# Side-chain edits in a minibinder designed against a Natrialbaceae ester cyclase

The target was an ester cyclase from Natrialbaceae.

Target sequence: MSGLETEKELAEEFVLAAFEKDDRRTIRRMLTSDALVYTPNVPGPGLDVDEFESQILDAFHGAFPDLSIAVESLVSEGATVVCRFTMTGTHEGVFRGIEPSGETVLVTGVVELRLTGSGIADVWQTTDSLALLEQIAAYDHENVRGERGS

Starting minibinder: MSRRERRELERRALRILALAITGLASERELRRALRILRRLYRRTGGDPRIRKLIKLYIGVMKWVREQRRARRR

Here is the predicted structure of the unmutated complex.
């Protein structure tokens, strides 16, 4: 396999290991020792791998033990790879103070990786938090009343 | 309050929650929004959609406090 195809394969492997398989050994092997994970719109320093596991992965896998990932798009240029994916799961655990609702969620996520010769050095990741909250709060929107009444 | 106005309020309230669970909204901001929600709950005669929002806010505020305490250790 050529090194040029490896970037997309690494990104897919990382996203599946982190958000579907909950495979902490694999994500730690893929990340450099000083790798940082960033979320958009959050000021401050990135998360180290311990914080990524405790603040992101534990939260998602604890609340949605059946998480499943469908990779939708992989784009690579230079040392950067972007993966857009769909995440599905059932809300069966507490998610950041929100008690399990039993609702199924389907939300988009994006991960951008910066690759180096020694592994993944930066991860930028996001999940559509508003869509997630709307779905687990069951604020999925009732249709216009007339549709039900007729 | 019109149906459109209620839906916009609910969306704004959920947006503040989304910011809070990603670390961008403070407990103070949640308390301010909760105060508005409680007032609206009384004015609407106990609207169950508003009650659900209040319950979500209470849960997320407890979680925010716990995150703060954990960081001080």
């Amino acid at each position: 396999m050529s090194g040029l195809e490896t970037e997309k394969e690494l990104a897919e492997e990382f996203v599946l290991a982190a958000f579907e398989k909950d495979d902490r050994r694999t994500i730690r092997r893929m990340l450099t020792s000083d790798a940082l994970v960033y979320t958009p719109n959050v000021p401050g320093p990135g998360l180290d791998v311990d914080e990524f596991e405790s603040q992101i992965l534990d939260a998602f896998h604890g609340a949605f033990p059946d998480l499943s990932i469908a990779v939708e798009s992989l784009v690579s240029e230079g040392a950067t790879v972007v993966c857009r994916f769909t995440m599905t799961g059932t809300h069966e655990g507490v998610f950041r103070g929100i008690e399990p609702s039993g609702e199924t969620v389907l939300v988009t996520g994006v991960v951008e990786l910066r690759l180096t010769g020694s592994g993944i050095a930066d991860v930028w990741q996001t999940t559509d938090s508003l869509a997630l909250l709307e779905q687990i709060a069951a604020y999925d929107h009732e249709n216009v009343r007339g549709e039900r009444g007729s | 309050m019109s149906r459109r106005e209620r839906r916009e309020l609910e969306r704004r309230a959920l947006r503040i929650l989304a910011l809070a669970i990603t670390g961008l909204a403070s407990e103070r901001e949640l308390r301010r929004a909760l105060r508005i929600l409680r007032r609206l709950y009384r004015r609407t005669g106990g609207d169950p959609r508003i009650r659900k929002l209040i319950k979500l806010y209470i849960g997320v505020m407890k979680w925010v406090r716990e995150q703060r305490r954990a960081r001080r250790r």

All structures and binding outcomes described here were computed, and none was measured.

## The third helix and its neighbors on the first

The first variant carried Ala70Arg, near the end of the binder's third helix, where alanine had no steady contact with the target. It was predicted to bind about as well as the starting design, which remained the baseline. Arginine also made no lasting contact, so the position probably lay too far from the interface to matter.

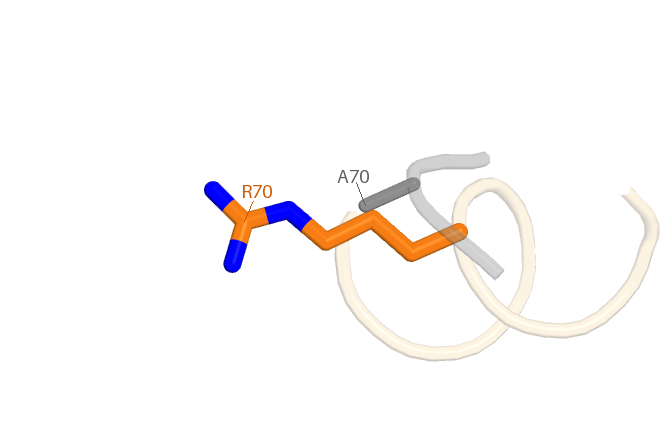
Ala70Arg, with no target residue near enough to draw; close-ups show old side chains in gray, new ones in orange and target residues in blue. Each close-up shows one of several predicted models, with close polar atoms joined by dashes; a bond that most other predictions lack is treated as absent in the text.

The next variant combined Glu10Ala + Arg11Lys + Leu53Glu. In the first helix, Glu10 had grazed the target's Tyr139 and Arg11 had formed a salt bridge with its Glu134. Leu53, in the third helix, had packed against Tyr139 and shared a backbone hydrogen bond with it. Following these edits, the complex was predicted to be far less stable. No reliable binding pose emerged. A carboxylate may have been a poor substitute for leucine beside the aromatic ring, and lysine may have paired less well than arginine, but the edits could not be judged separately.

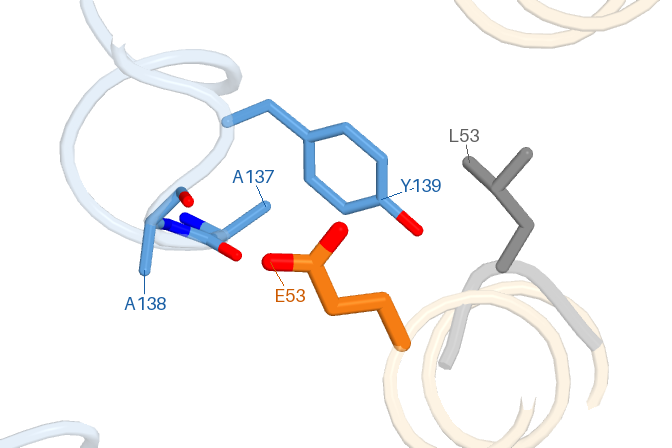
Leu53Glu, laid onto the baseline pose, with target Ala137, Ala138 and Tyr139.

Arg7His + Glu10His + Val60Pro also spanned both helices. Arg7 had no steady partner, Glu10 lay at the edge of target Tyr139, and Val60 packed against target Ile98. The predicted effect on binding was unfavorable. His7 brushed the target's Tyr139 and His141, His10 packed on Tyr139, and Pro60 lay against Gly97 and Ile98. The binder's Leu17 also reached target Leu133, but its Lys52 lost a hydrogen bond to the backbone of target Ala137. Proline lacks the amide hydrogen that helps hold a helix together, so distortion of the third helix was a plausible, though not isolated, cause.

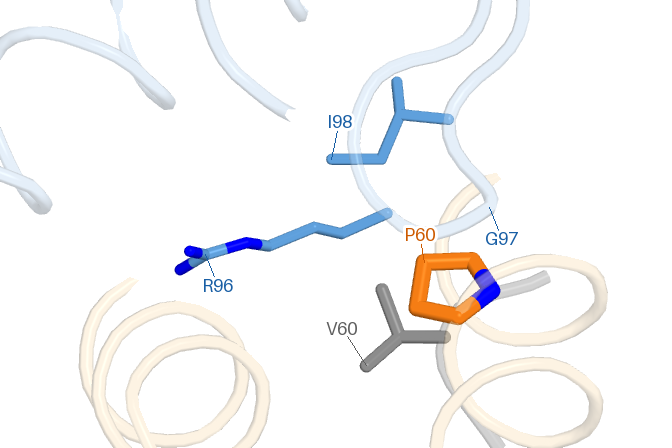
Val60Pro with target Arg96, Gly97 and Ile98.

Ile21Tyr + Leu53Trp + Trp63Leu altered hydrophobic residues across the binding face. Ile21, in the first helix, had packed on the target's Arg96 and Leu133 and made a backbone hydrogen bond to Arg96. Leu53 had rested on target Tyr139, and Trp63 on target Arg96 and Gly97. Applied together, the edits yielded a much looser predicted binder, which could not be placed on the target with confidence. The new aromatic rings may have crowded the interface, while the smaller Leu63 may have left the target's loop poorly covered.

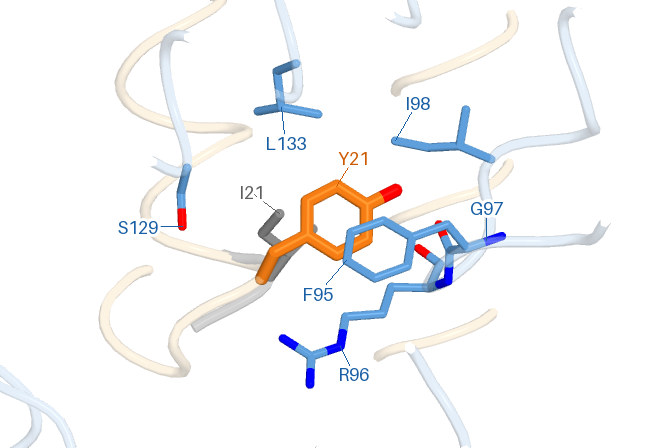
Ile21Tyr, laid onto the baseline pose, with target Phe95, Arg96, Gly97, Ile98, Ser129 and Leu133.

## The first helix and the following loop

In Arg3Glu + Glu10Leu + Leu24Ala, the replaced Arg3 had no steady target contact, and Glu10 had only a marginal one with target Tyr139. Leu24, in the loop after the first helix, had packed on the target's Asn41, Val42 and Pro43. Tighter binding was computed for this variant, and it became the baseline, with all three edits carried forward. Neither Glu3 nor Leu10 made a steady contact, and Ala24 only grazed Asn41, so the contacts did not explain the gain. A smaller loop residue may have let the binder settle more closely, or the other edits may have favored the helix itself.

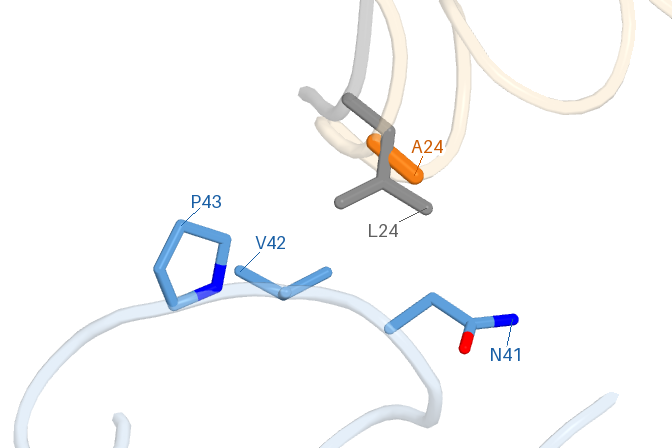
Leu24Ala with target Asn41, Val42 and Pro43.

Leu19Arg replaced a first-helix residue that had no stable partner on the target. The variant was expected to bind about as well as the baseline and was not retained. Arg19 likewise stayed clear of the target, which probably explained why a change from hydrophobic to charged mattered so little.

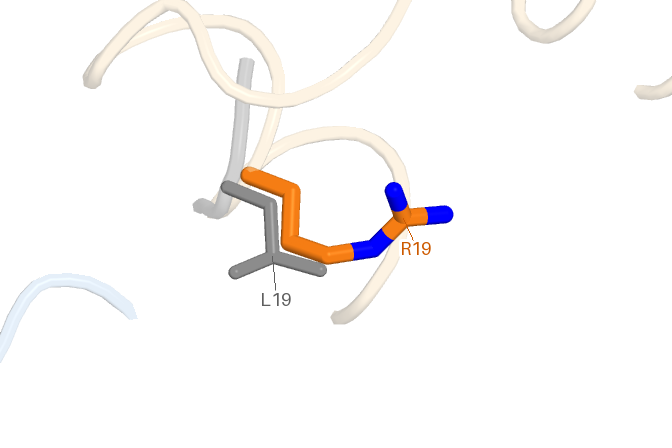
Leu19Arg, with no target residue near enough to draw.

Leu14Tyr + Arg15Lys + Leu17His changed the middle of the same helix. Leu14 had packed on the target's Leu133 and Glu134, Arg15 had skimmed its Leu130, and Leu17 had packed on its Leu133. Following these edits, the modelled complex was much less stable, and its pose was uncertain. Both leucines covering the target's Leu133 had given way to more polar, rigid rings, which probably fitted this aliphatic surface poorly. No single edit could be assigned the loss.

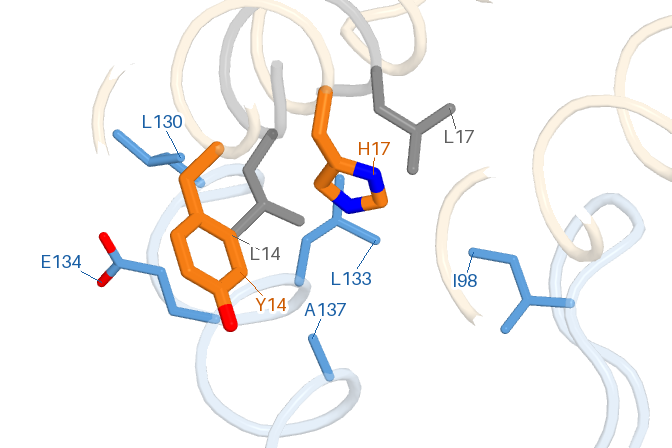
Leu14Tyr and Leu17His, laid onto the baseline pose, with target Ile98, Leu130, Leu133, Glu134 and Ala137.

Met1Pro + Leu14Tyr + Ile21Met revisited this face. Met1 had no steady contact, and Leu14 lay against target Leu133 and Glu134. Ile21 packed on the target's Arg96, Ser129 and Leu133, in addition to its backbone hydrogen bond to Arg96. The predicted effect was strongly unfavorable. Pro1 remained out of contact, Tyr14 packed on Leu133 and Tyr139, and the binder's Arg11 lost its salt bridge to Glu134. Met21 kept the hydrogen bond and the Leu133 contact but exchanged packing on Arg96 and Ser129 for Phe95 and Ile98. Either larger side chain could have disturbed the seating of the helix.

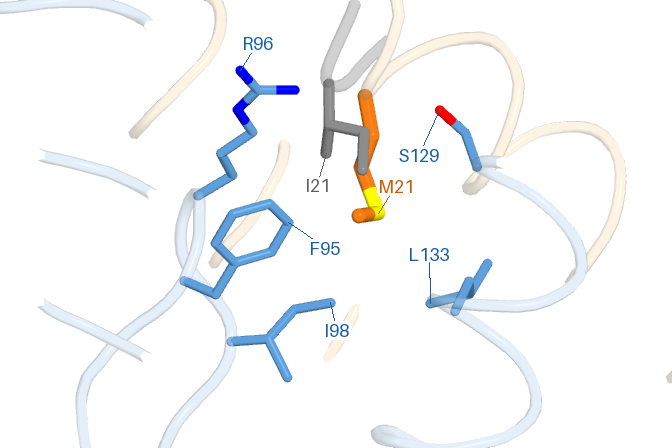
Ile21Met in the combined variant, with target Phe95, Arg96, Ile98, Ser129 and Leu133.

Ile21Met was then made alone, replacing the isoleucine seated among the target's Arg96, Ser129 and Leu133. This edit yielded a far looser predicted binder than the baseline and was therefore sufficient for a large loss. Met21 retained the backbone hydrogen bond and packed on target Phe95, Arg96, Ile98 and Leu133, but no longer on Ser129. Touching more of the target had not helped. The site appeared to prefer the compact, beta-branched shape of isoleucine to a long, flexible chain.

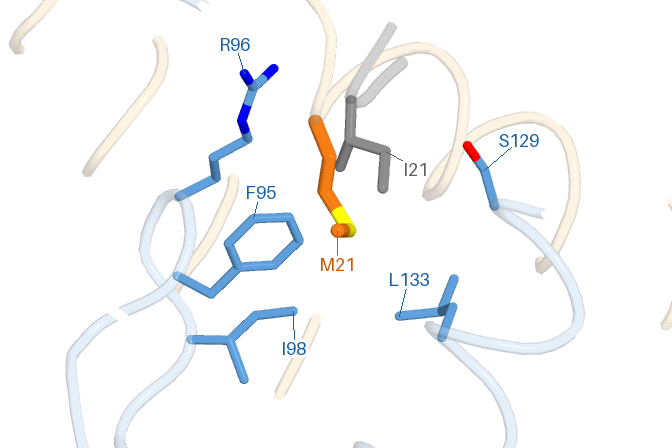
Ile21Met alone, with target Phe95, Arg96, Ile98, Ser129 and Leu133.

## The edge near target Ala137 and Tyr139

Lys52Trp replaced a third-helix lysine that, in this baseline, only brushed the target's Ala137. Weaker binding was computed for the variant, which was set aside. Trp52 packed on target Tyr139, but the aromatic contact evidently did not compensate for the change. A flexible, positively charged side chain may have suited this edge better, since it could donate a hydrogen bond to the Ala137 backbone, as it had in the starting design.

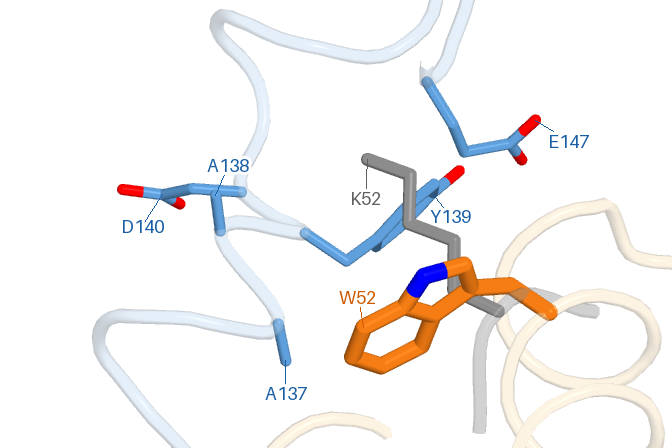
Lys52Trp with target Ala137, Ala138, Tyr139, Asp140 and Glu147.

Lys55Arg, one turn further along, exchanged a residue with no steady target contact. The variant was predicted to bind about equally well, and the baseline was unchanged. Arg55 found no lasting partner either, so an edit that preserved the charge probably left the interface much as it was.

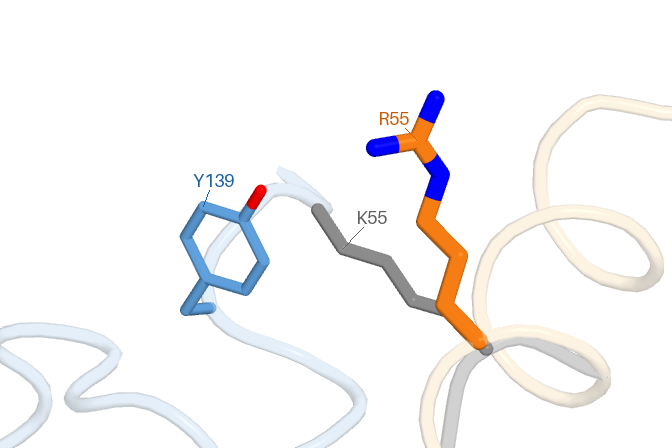
Lys55Arg with target Tyr139.

## The surface around target Arg96 and Ser129

Ile21Leu substituted an isomer for the isoleucine that packed on the target's Arg96, Ser129 and Leu133 and shared a backbone hydrogen bond with Arg96. Following this edit, the complex was predicted to be far less stable. Leu21 kept the hydrogen bond and the packing on Arg96 but lost both Ser129 and Leu133. Because the two residues are alike in size and hydrophobicity, the result pointed to shape. Moving the branch one carbon outward probably spoiled the fit against the target's helix.

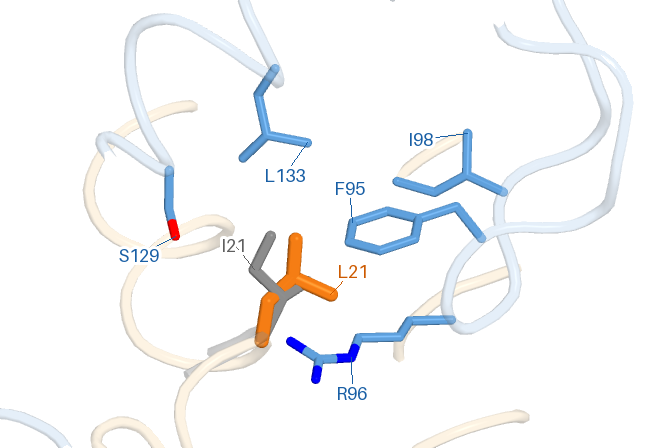
Ile21Leu with target Phe95, Arg96, Ile98, Ser129 and Leu133.

Ala18Ile + Thr22Arg + Lys52Gln followed. Ala18 had packed on the target's Ser129 and Leu130, Thr22 had lightly touched its Val42 and Ser129, and Lys52 had grazed its Ala137. The predicted effect on binding was highly unfavorable, and no dependable pose was obtained. Isoleucine may have been too large for the space that alanine occupied, and Arg22 would have brought positive charge near the target's Arg96. These possibilities could not be separated from each other or from the loss of lysine.

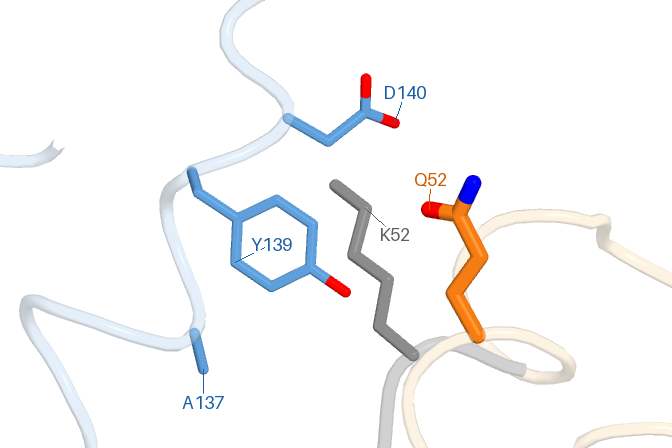
Lys52Gln, laid onto the baseline pose, with target Ala137, Tyr139 and Asp140.

In Leu9Arg + Thr22Ile + Ala24Met, the original Leu9 had no steady partner. Thr22 lay at the margin of target Val42 and Ser129, and Ala24 at that of target Asn41. The edits yielded a looser predicted binder. Arg9 stayed out of contact, Ile22 touched the same residues just as lightly, and Met24 packed on Asn41, while the binder's Arg7 gained a backbone hydrogen bond to target Tyr139. The added contacts did not account for the loss, although it was consistent with a preference for a small residue at position 24 or a polar one at 22.

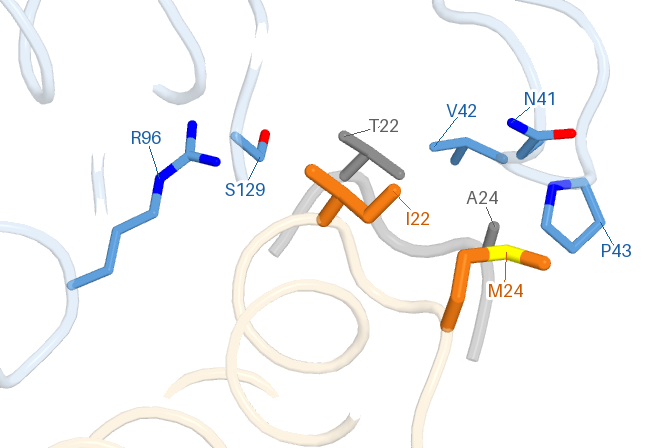
Thr22Ile and Ala24Met with target Asn41, Val42, Pro43, Arg96 and Ser129.

Thr22Asp was made alone, replacing the threonine that had only slight contact with the target's Val42 and Ser129. Much tighter binding was computed, and the variant became the new baseline. Asp22 formed a hydrogen bond with Ser129. Its short carboxylate side chain was probably well placed to accept that bond, and its negative charge may also have complemented the nearby target Arg96.

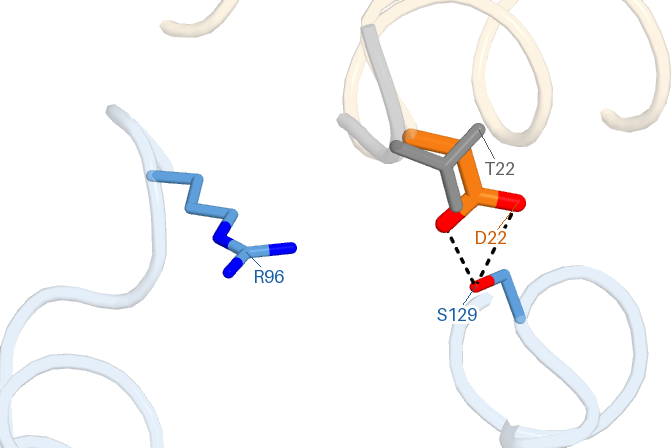
Thr22Asp with target Arg96 and Ser129.

Ile21Met was made again, now beside Asp22, with the isoleucine still packed on target Arg96, Ser129 and Leu133 and hydrogen-bonded through the backbone to Arg96. The variant was predicted to bind less well than the baseline. Met21 kept that bond and packed on Phe95, Arg96 and Leu133, but again lost Ser129. The binder's Asp22 gained a salt bridge with Arg96, which may have softened the penalty without making up for the shape of isoleucine.

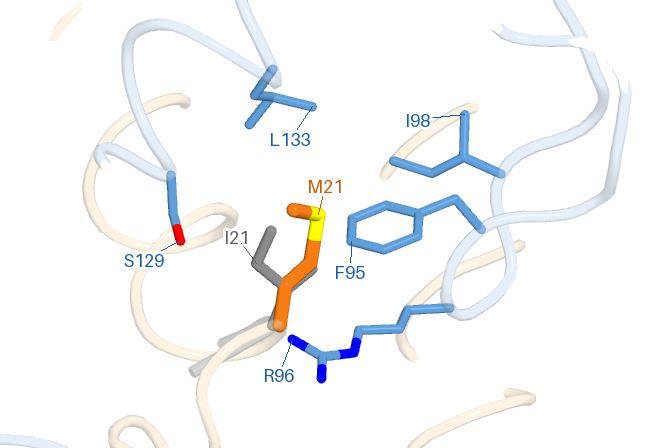
Ile21Met in the Asp22 background, with target Phe95, Arg96, Ile98, Ser129 and Leu133.

## The interface as a whole

The best design carried Arg3Glu + Glu10Leu + Leu24Ala + Thr22Asp. It was predicted to bind far better than the starting design, and its interface was modelled with confidence.

Final minibinder: MSERERRELLRRALRILALAIDGAASERELRRALRILRRLYRRTGGDPRIRKLIKLYIGVMKWVREQRRARRR

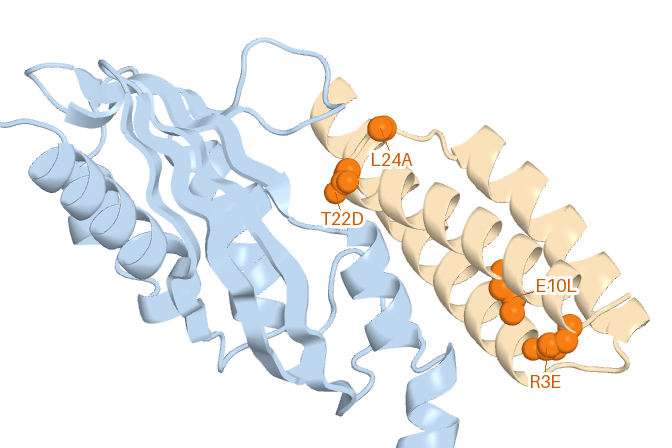
The final complex, with the target in pale blue, the binder in pale orange and side chains that differ from the start as orange spheres.

The clearest preferences in the predictions lay at binder positions 21 and 22. They favored isoleucine at 21, fitted among the target's Arg96, Ser129 and Leu133, and aspartate at 22, hydrogen-bonded to Ser129. Methionine and leucine at 21 each weakened predicted binding despite their similar chemistry.

The remaining preferences rested largely on modelled contacts and combined edits. Along the first helix, the predictions favored aliphatic Leu14 and Leu17 over target Leu133, a small Ala18 against Ser129 and Leu130, and Arg11 paired with Glu134. Leu10 packed on target Tyr139 in the final model, and a small Ala24 sufficed against Asn41. On the third helix, Leu56 and Val60 supplied hydrophobic cover for target Ile98, Trp63 lay on Arg96, and Lys52 bonded to the Ala137 backbone, a role in which tryptophan was disfavored. Positions 19, 55 and 70 tolerated arginine without predicted benefit.

Variants that put rings at positions 14 and 17, bulk at 18, glutamate or tryptophan at 53, or proline within the third helix all fared worse in the predictions, although those edits were never isolated. Overall, the predictions favored closely fitted aliphatic side chains with a well-placed acidic residue beside them, and enlarging a side chain to gain contacts brought no advantage.